Designing a minibinder against an anti-sigma factor antagonist

The target is an anti-sigma factor antagonist from a Chloroflexota bacterium. The site is a mostly helical surface, with serines at one end, a hydrophobic stretch in the middle, and a lysine and an arginine alongside. All structures here are predictions, and every effect on binding comes from a computed interface score rather than an experiment.

Target sequence: MDSLTSLTTEERPDGLKVVRIHGDLDSMGTQLIQDAFSRAISDRTDTVIVDLSDVKFLSSSGMAMLLVKGKMLRQGGGNLILAGPSERVLDVLRLSGFHELFEIYPSVEEALAALEKRQGKK

Starting binder, 65 residues: MDYFDEFANNPNNAELLEEFVDEVEEDPEFAEEVKEELKRRAKGSSEKARRILQFLLEIIDAVEQ

Predicted complex (target, then binder):
């Protein structure tokens, strides 16, 4: 019995959130979690790391959600960062041009390390 | 701007994607007109072109939610 797609949010200091997605971001999975995703990024000044490490499939529906909501976050002064995509998911992101729109890191830990380095100088 | 023609010529253009999102967000009447144009173009299009059209339609749907 497969689990339904779900989302959890970890709030961290300094306006940083880690949003972890569990399951497929196909048409059904995206529909199931899109309201929760919108709520997790409702403070548009936040930096949000989206952990894709437990996402096996990413369809155009999932990509559209990330694109639109990521842009909304950037318009508010925040940022949406992608982390931990499998090779298959990363290939999909690259074919759609997402690597030019979003920072993509191999893991949440590497995204956090990169953000920490930015705080040293303006 | 004719976004289908632009994406057909430049399918991985990240800045064009963001421009498309901007116009859809700013102008619901534009969004409705584009939906009809994209559906019209899907008829008789190649597989590659249909994937582009579907993605643009899903972007519009995501903005409306």
């Amino acid at each position: 019995m497969d689990s339904l797609t779900s989302l959890t949010t970890e709030e961290r200091p300094d306006g940083l959130k880690v949003v972890r997605i569990h399951g497929d971001l196909d048409s059904m999975g995206t529909q199931l979690i899109q309201d929760a995703f919108s709520r997790a990024i409702s403070d548009r000044t936040d930096t949000v790391i989206v952990d894709l490490s437990d996402v096996k499939f990413l369809s155009s529906s999932g990509m559209a959600m990330l694109l639109v909501k990521g842009k909304m976050l950037r318009q508010g002064g925040g940022n949406l960062i992608l982390a931990g995509p499998s090779e298959r998911v990363l290939d999909v992101l690259r074919l759609s041009g997402f690597h030019e729109l979003f920072e993509i890191y191999p893991s949440v830990e590497e995204a956090l390390a990169a953000l920490e380095k930015r705080q040293g100088k303006k | 701007m004719d976004y289908f023609d632009e994406f057909a010529n430049n399918p991985n253009n990240a800045e064009l994607l963001e421009e498309f999102v901007d116009e859809v967000e700013e102008d619901p009447e534009f969004a409705e007109e584009v939906k009809e144009e994209l559906k019209r173009r899907a008829k008789g299009s190649s597989e590659k072109a249909r994937r582009i059209l579907q993605f643009l339609l899903e972007i519009i749907d995501a903005v409306e939610q």

The binder meets the site mainly with its second and fourth helices. Each trial mutates the current lead, initially this starting binder, and is compared with it.

Trial 1 makes p.Glu58Asp in the fourth helix, and the modelled interaction gets stronger. Aspartate keeps glutamate's hydrogen bonds to target Ser60 and Ser61, including the Ser61 backbone, while binder Ile59 gains contact with target Ala64. The shorter acid may let the helix settle closer. This becomes the current lead.

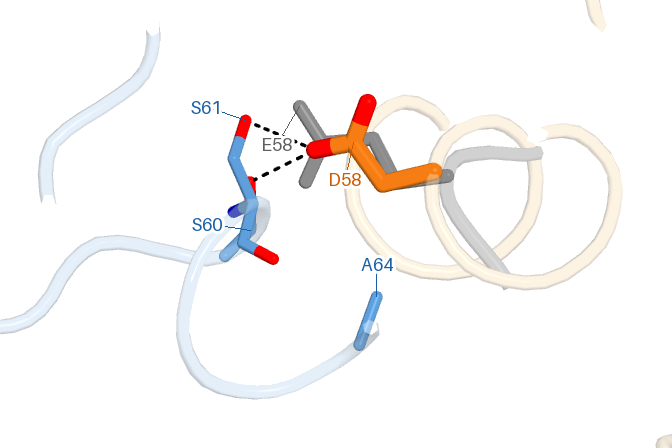
The p.Glu58Asp mutation near target Ser60, Ser61 and Ala64, with the old side chain gray, the new one orange and target residues blue. These views use one predicted model apiece and draw its polar contacts as dashes; the text follows the consensus of the predictions, so the two can differ.

Trial 2, p.Asn13Leu in the loop before the second helix, is predicted to bind worse. Asparagine has no lasting target contact, whereas leucine rests against target Ser96. The added contact does not explain the loss, and the asparagine stays.

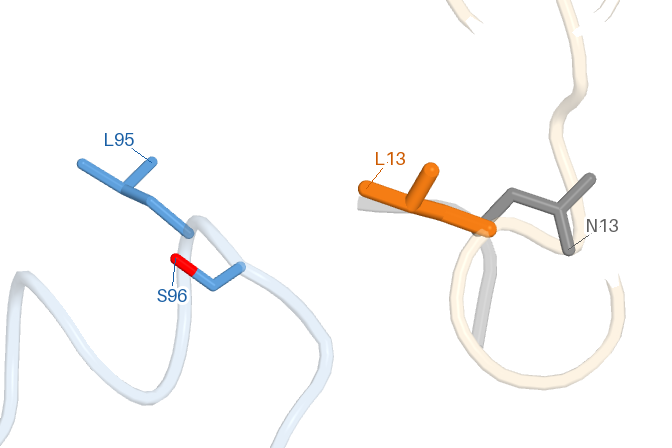
The p.Asn13Leu mutation with target Leu95 and Ser96.

Trial 3 shortens the binder's last residue with p.Gln65Asn and scores about level with the current lead. Glutamine lies against target Gln34, while asparagine only grazes Gln34, Ser38 and Lys69. This terminal contact seems to matter little, and the mutation is not kept.

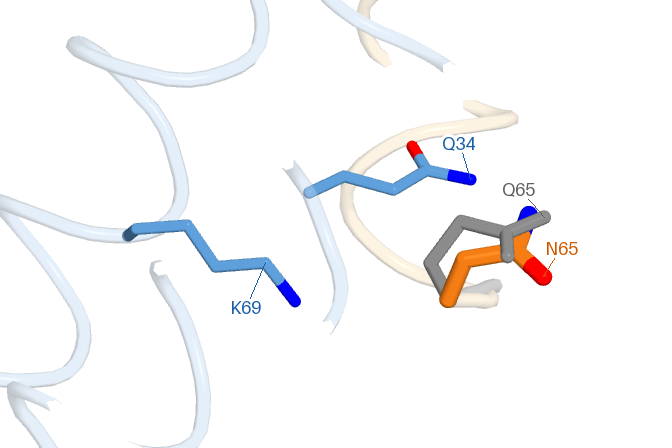
The p.Gln65Asn mutation with target Gln34 and Lys69.

Trial 4 combines p.Asn12Ile in the loop with p.Leu17Val and p.Glu25Ser in the second helix, and is computed to be highly unfavorable. Previously, binder Asn12 skims target Arg94 through Gly97, Leu17 brushes a hydrophobic patch around target Leu67, and Glu25 forms a salt bridge with target Lys71. The variant cannot be placed reliably, so its contacts are unknown.

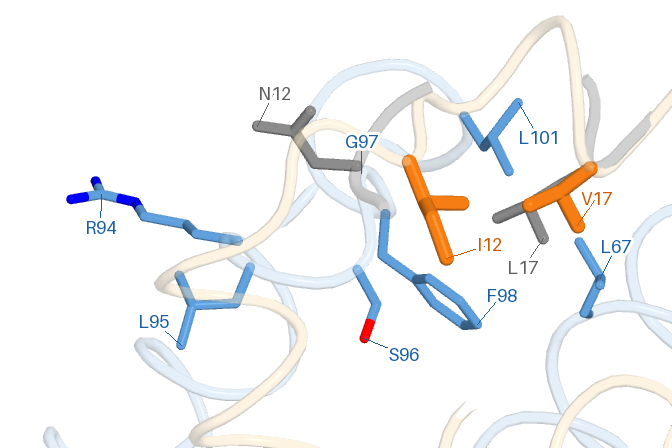
The p.Asn12Ile and p.Leu17Val mutations, overlaid on the earlier pose, with target Leu67, Arg94 through Phe98, and Leu101.

Trial 5 brings p.Leu17Tyr, p.Asp58Asn and p.Ile59Met, and the modelled interaction gets much weaker. Binder Tyr17 leans on target Leu67, and Met59 extends to target Val68. However, neutral Asn58 loses its hydrogen bonding to target Ser61, and the binder's Val21 and Ala62 lose target Leu67 and Ala64, respectively. Poorer serine bonding and crowding by larger side chains are both plausible causes.

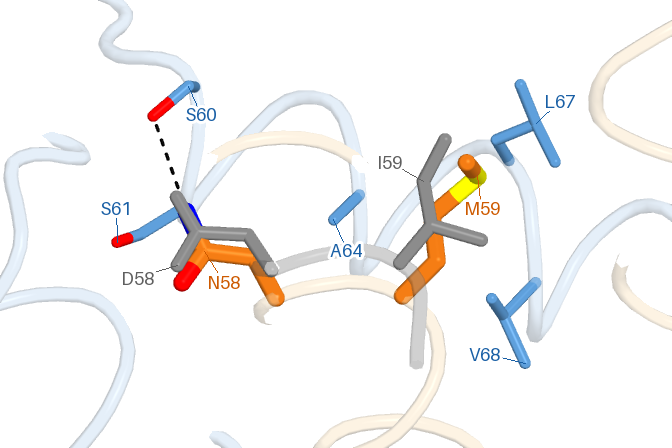
The p.Asp58Asn and p.Ile59Met mutations with target Ser60, Ser61, Ala64, Leu67 and Val68.

In trial 6, p.Ala62His in the fourth helix is predicted to destabilize the complex. Histidine keeps alanine's contacts with target Ala64 and Val68 and adds Met65, while binder Glu25 gains a hydrogen bond to target Gln75. But binder Asp58 loses its packing with target Ser60 and a hydrogen bond to Ser61, suggesting that the bulky ring shifts the helix.

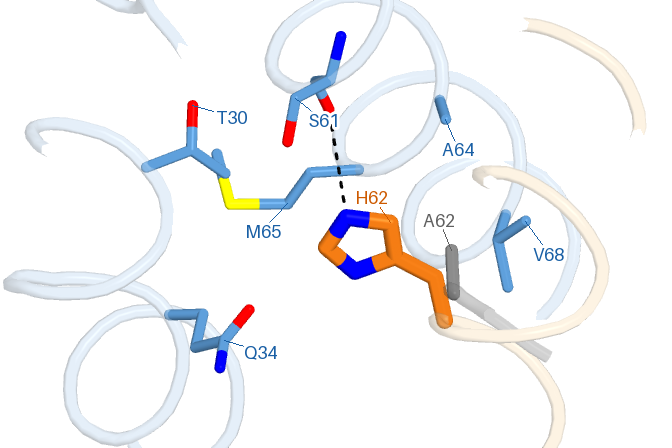
The p.Ala62His mutation with target Gln34, Ser61, Ala64, Met65 and Val68.

Trial 7, p.Ala14Gly near the start of the second helix, leaves predicted binding essentially unchanged. Alanine's methyl group touches target Glu100 and Leu101, whereas glycine offers a backbone hydrogen bond to Glu100. The exchange looks even, and the current lead stands.

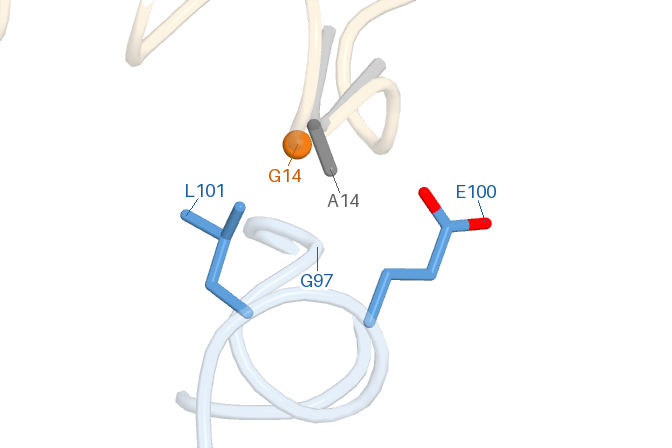
The p.Ala14Gly mutation with target Gly97, Glu100 and Leu101.

Trial 8 joins p.Ala14Arg, p.Ala62Gly and p.Val63Ala, and scores far below the current lead, with no trustworthy model of the complex. Arginine puts a long, charged side chain where alanine meets target Glu100 and Leu101. The other mutations trim the fourth helix where it covers target Val68, and glycine may also loosen that helix. Their effects cannot be separated.

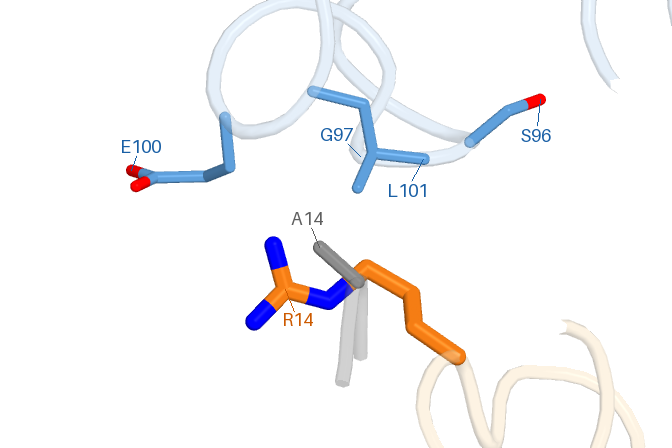
The p.Ala14Arg mutation with target Ser96, Gly97, Glu100 and Leu101.

With p.Pro11Glu, p.Asp22Leu and p.Glu25Leu, trial 9 is predicted to bind much worse, and its position on the target is uncertain. The binder's loop proline only skims target Leu95 and Ser96, but both replaced acids form salt bridges with target Lys71. Leucine cannot pair with that charge, a likely cost, though losing proline could also alter the loop.

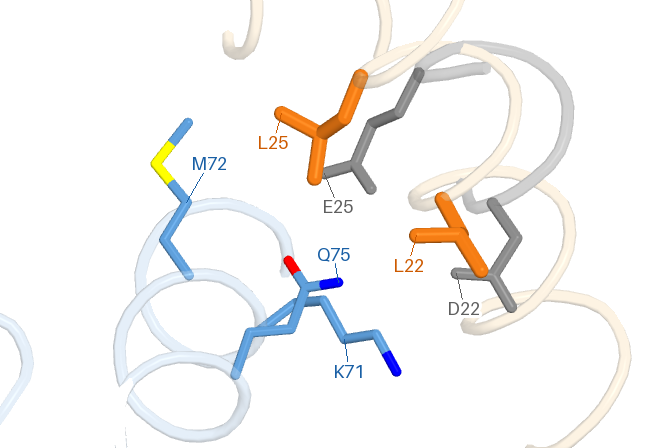
The p.Glu25Leu and p.Asp22Leu mutations with target Lys71, Met72 and Gln75.

Trial 10 makes p.Glu25Asp alone, which is computed to be roughly neutral. The shorter acid loses the salt bridge to target Lys71 and finds no stable replacement. That bridge appears dispensable, perhaps because binder Asp22 remains nearby and the overall charge is preserved. The current lead keeps glutamate.

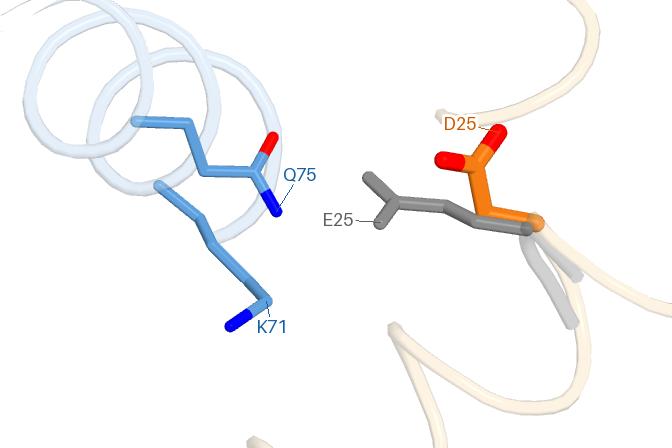
The p.Glu25Asp mutation with target Lys71 and Gln75.

Trial 11 introduces p.Ala14Leu, p.Asp22His and p.Ile59Val, and is predicted to destabilize the complex severely. Binder Leu14 keeps alanine's partners, but His22 gives up the salt bridge to target Lys71, and the smaller Val59 scarcely reaches target Ala64 and Leu67. Binder Glu18, Val21 and Ala62 also lose packing, which new contacts from Leu17 and the Ala62 backbone apparently cannot offset.

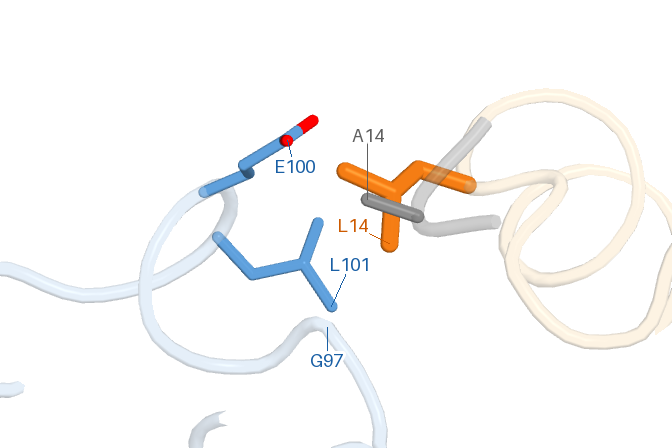
The p.Ala14Leu mutation with target Gly97, Glu100 and Leu101.

In trial 12, p.Glu25Ala, p.Phe55Ser and p.Ile59Tyr make the modelled interaction far weaker, leaving no dependable binding arrangement. In the current lead, the fourth helix sets Phe55 against target Ser60, Met63 and Ala64, and Ile59 against Ala64 and Leu67. Serine removes the aromatic surface, tyrosine may crowd the interface, and alanine cannot bridge to target Lys71. Any of these could contribute.

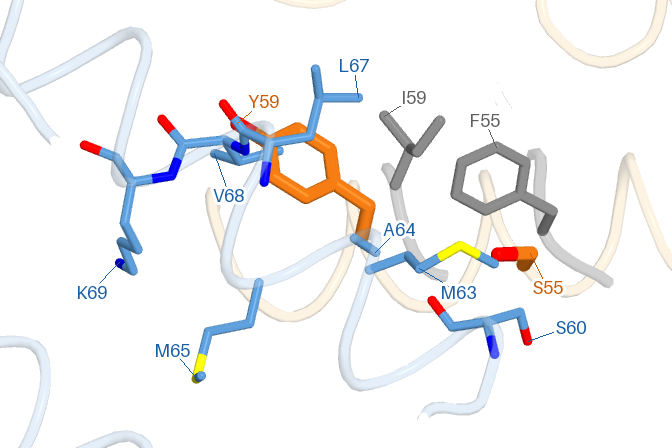
The p.Ile59Tyr and p.Phe55Ser mutations, overlaid on the earlier pose, with target Ser60, Met63, Ala64, Leu67 and Val68.

Trial 13, p.Asp58Thr, is computed to be strongly unfavorable. Aspartate hydrogen-bonds to target Ser60 and Ser61, but with threonine the binder has no convincing placement. A branched side chain with a hydroxyl is probably a poor substitute for a carboxylate, which can accept bonds from both serine hydroxyls and the backbone.

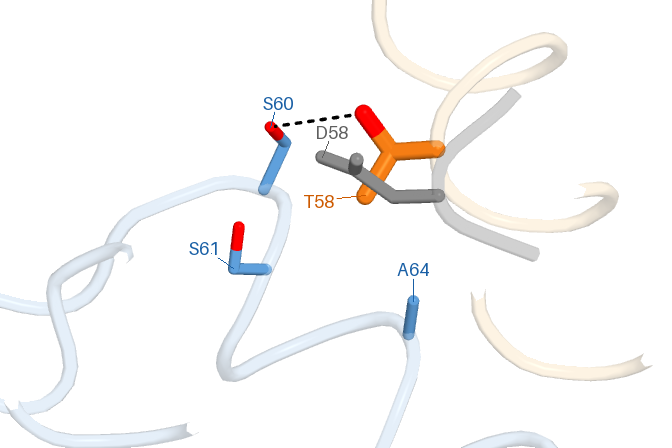
The p.Asp58Thr mutation with target Ser60, Ser61 and Ala64.

Trial 14 puts p.Glu18Ser into the second helix and scores below the current lead. Glutamate lies along target Lys71 and Leu101 and forms a salt bridge with Arg74. Serine manages only a hydrogen bond to Lys71, and binder Glu25 loses its bridge to that lysine. Lost packing, lost charge or both could be responsible.

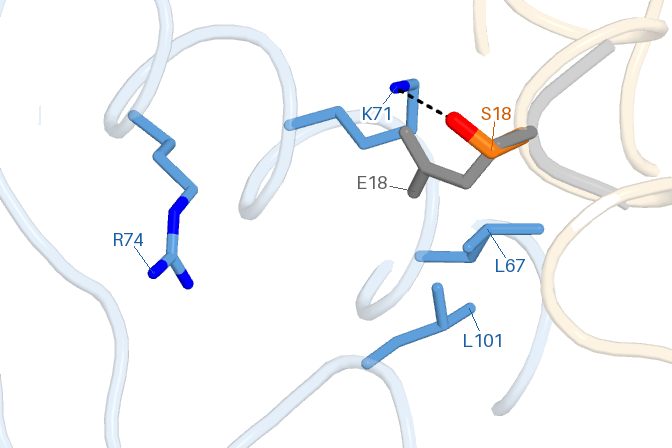
The p.Glu18Ser mutation with target Leu67, Lys71, Arg74 and Leu101.

Trial 15 combines p.Asp22Glu, p.Glu25Ala and p.Val63Ile, and is predicted to bind far worse. Binder Ile63 meets target Val68 just as valine does, but Glu22 only brushes target Lys71 and Ala25 has no persistent partner. The lysine loses both salt bridges, which may cost much more than losing one, although the larger isoleucine could share the blame.

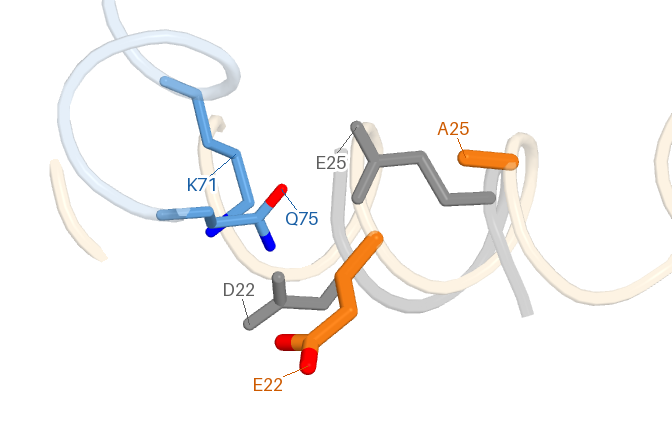
The p.Asp22Glu and p.Glu25Ala mutations with target Lys71 and Gln75.

Trial 16, with p.Glu18Gln, p.Glu25Gln and p.Phe55Tyr, scores far below the current lead and yields no reliable complex. The glutamines remove charges that pair with target Arg74 and Lys71, while tyrosine adds a hydroxyl to the ring beside target Met63 and Ala64. Each swap looks conservative, and none can be singled out.

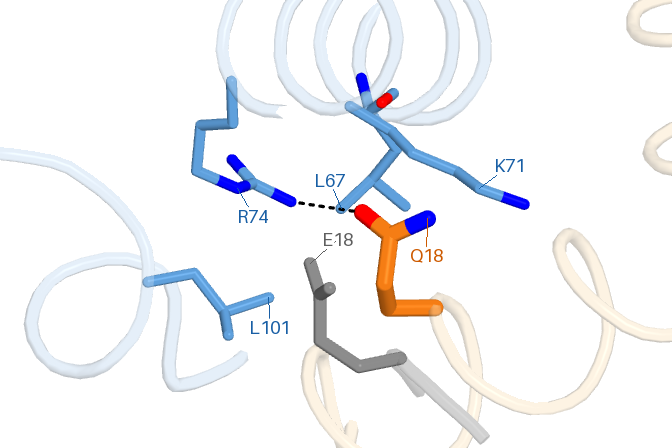
The p.Glu18Gln mutation with target Leu67, Lys71, Arg74 and Leu101.

Trial 17 makes p.Asn12Gly, p.Ala14Gly and p.Glu15Tyr, and is predicted to stabilize the complex. Binder Gly12 still only skims the target, and Gly14 again bonds through its backbone to target Glu100. Where Glu15 has no regular partner, tyrosine lies against target Glu100 and Leu101, and binder Leu17 settles onto target Leu67. Replacing an acid near target Glu100 with an aromatic ring plausibly helps, but the tyrosine is not tested alone. All three mutations enter the current lead.

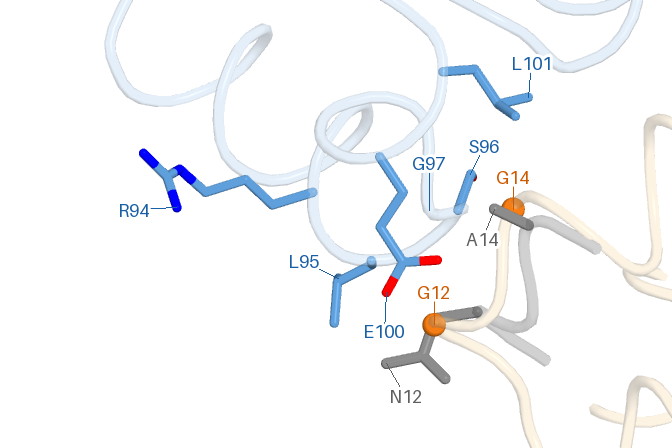
The p.Asn12Gly and p.Ala14Gly mutations with target Arg94 through Gly97, Glu100 and Leu101.

In trial 18, p.Leu17Arg, p.Val21Phe and p.Asp58Phe are computed to be very unfavorable, and the binder's placement becomes doubtful. Binder Leu17 and Val21 both cover target Leu67, where a charge or a large ring may fit poorly. Phenylalanine also cannot reproduce aspartate's hydrogen bonds to the target serines. The set is not kept.

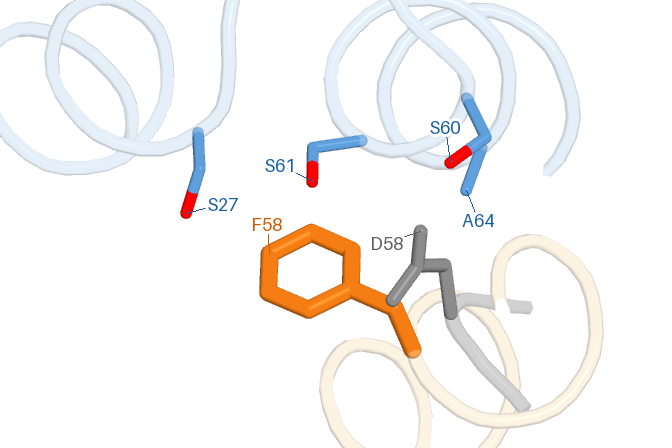
The p.Asp58Phe mutation, overlaid on the earlier pose, with target Ser27, Ser60, Ser61 and Ala64.

Trial 19 makes p.Glu18Leu, and the modelled interaction gets stronger. Leucine keeps contact with target Lys71 and Leu101, although the salt bridge to Arg74 disappears, as does binder Gly14's backbone bond to target Glu100. Together with the serine result, this suggests that position 18 benefits more from nonpolar bulk, against Leu101 and the lysine's carbon chain, than from charge. The mutation is carried forward.

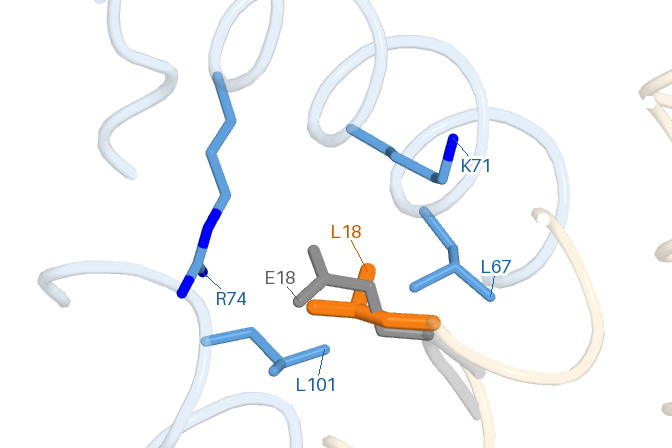
The p.Glu18Leu mutation with target Leu67, Lys71, Arg74 and Leu101.

That variant is the best overall, carrying p.Asn12Gly, p.Ala14Gly, p.Glu15Tyr, p.Glu18Leu and p.Glu58Asp. It is predicted to bind far better than the starting binder, with a confidently modelled interface.

Final binder: MDYFDEFANNPGNGYLLLEFVDEVEEDPEFAEEVKEELKRRAKGSSEKARRILQFLLDIIDAVEQ

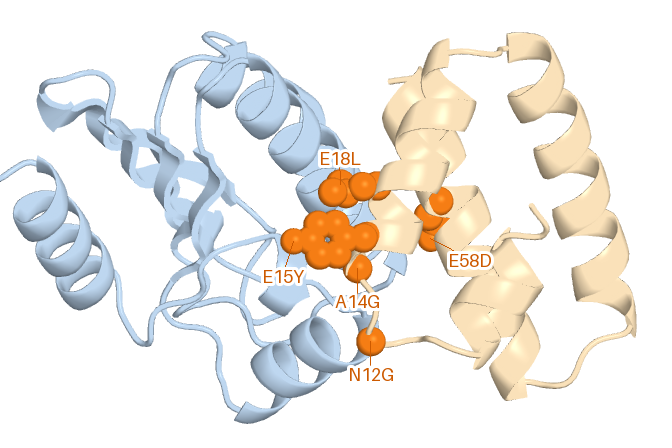
The final complex, with the target pale blue, the binder pale orange and side chains that differ from the start as orange spheres.

The predictions favor a short acid at binder position 58, hydrogen-bonded to target Ser60 and Ser61. Beside it, they favor a close hydrophobic fit over target Met63, Ala64, Leu67 and Val68, supplied by binder Phe55, Ile59, a small Ala62 and Val63, with Leu17 and Val21 from the second helix. Target Leu101 suits leucine at binder position 18 and probably an aromatic at 15, where tyrosine also hydrogen-bonds to the target's Glu100 backbone. Target Lys71 appears to want an acidic partner, supplied by binder Asp22 and Glu25, though the latter's bridge can be spared.

The predictions argue against threonine at binder position 58, serine at 18, histidine at 62 and leucine at 13. Losing both bridges to target Lys71 or resizing the central hydrophobic residues also looks risky, though that evidence comes mostly from combined mutations.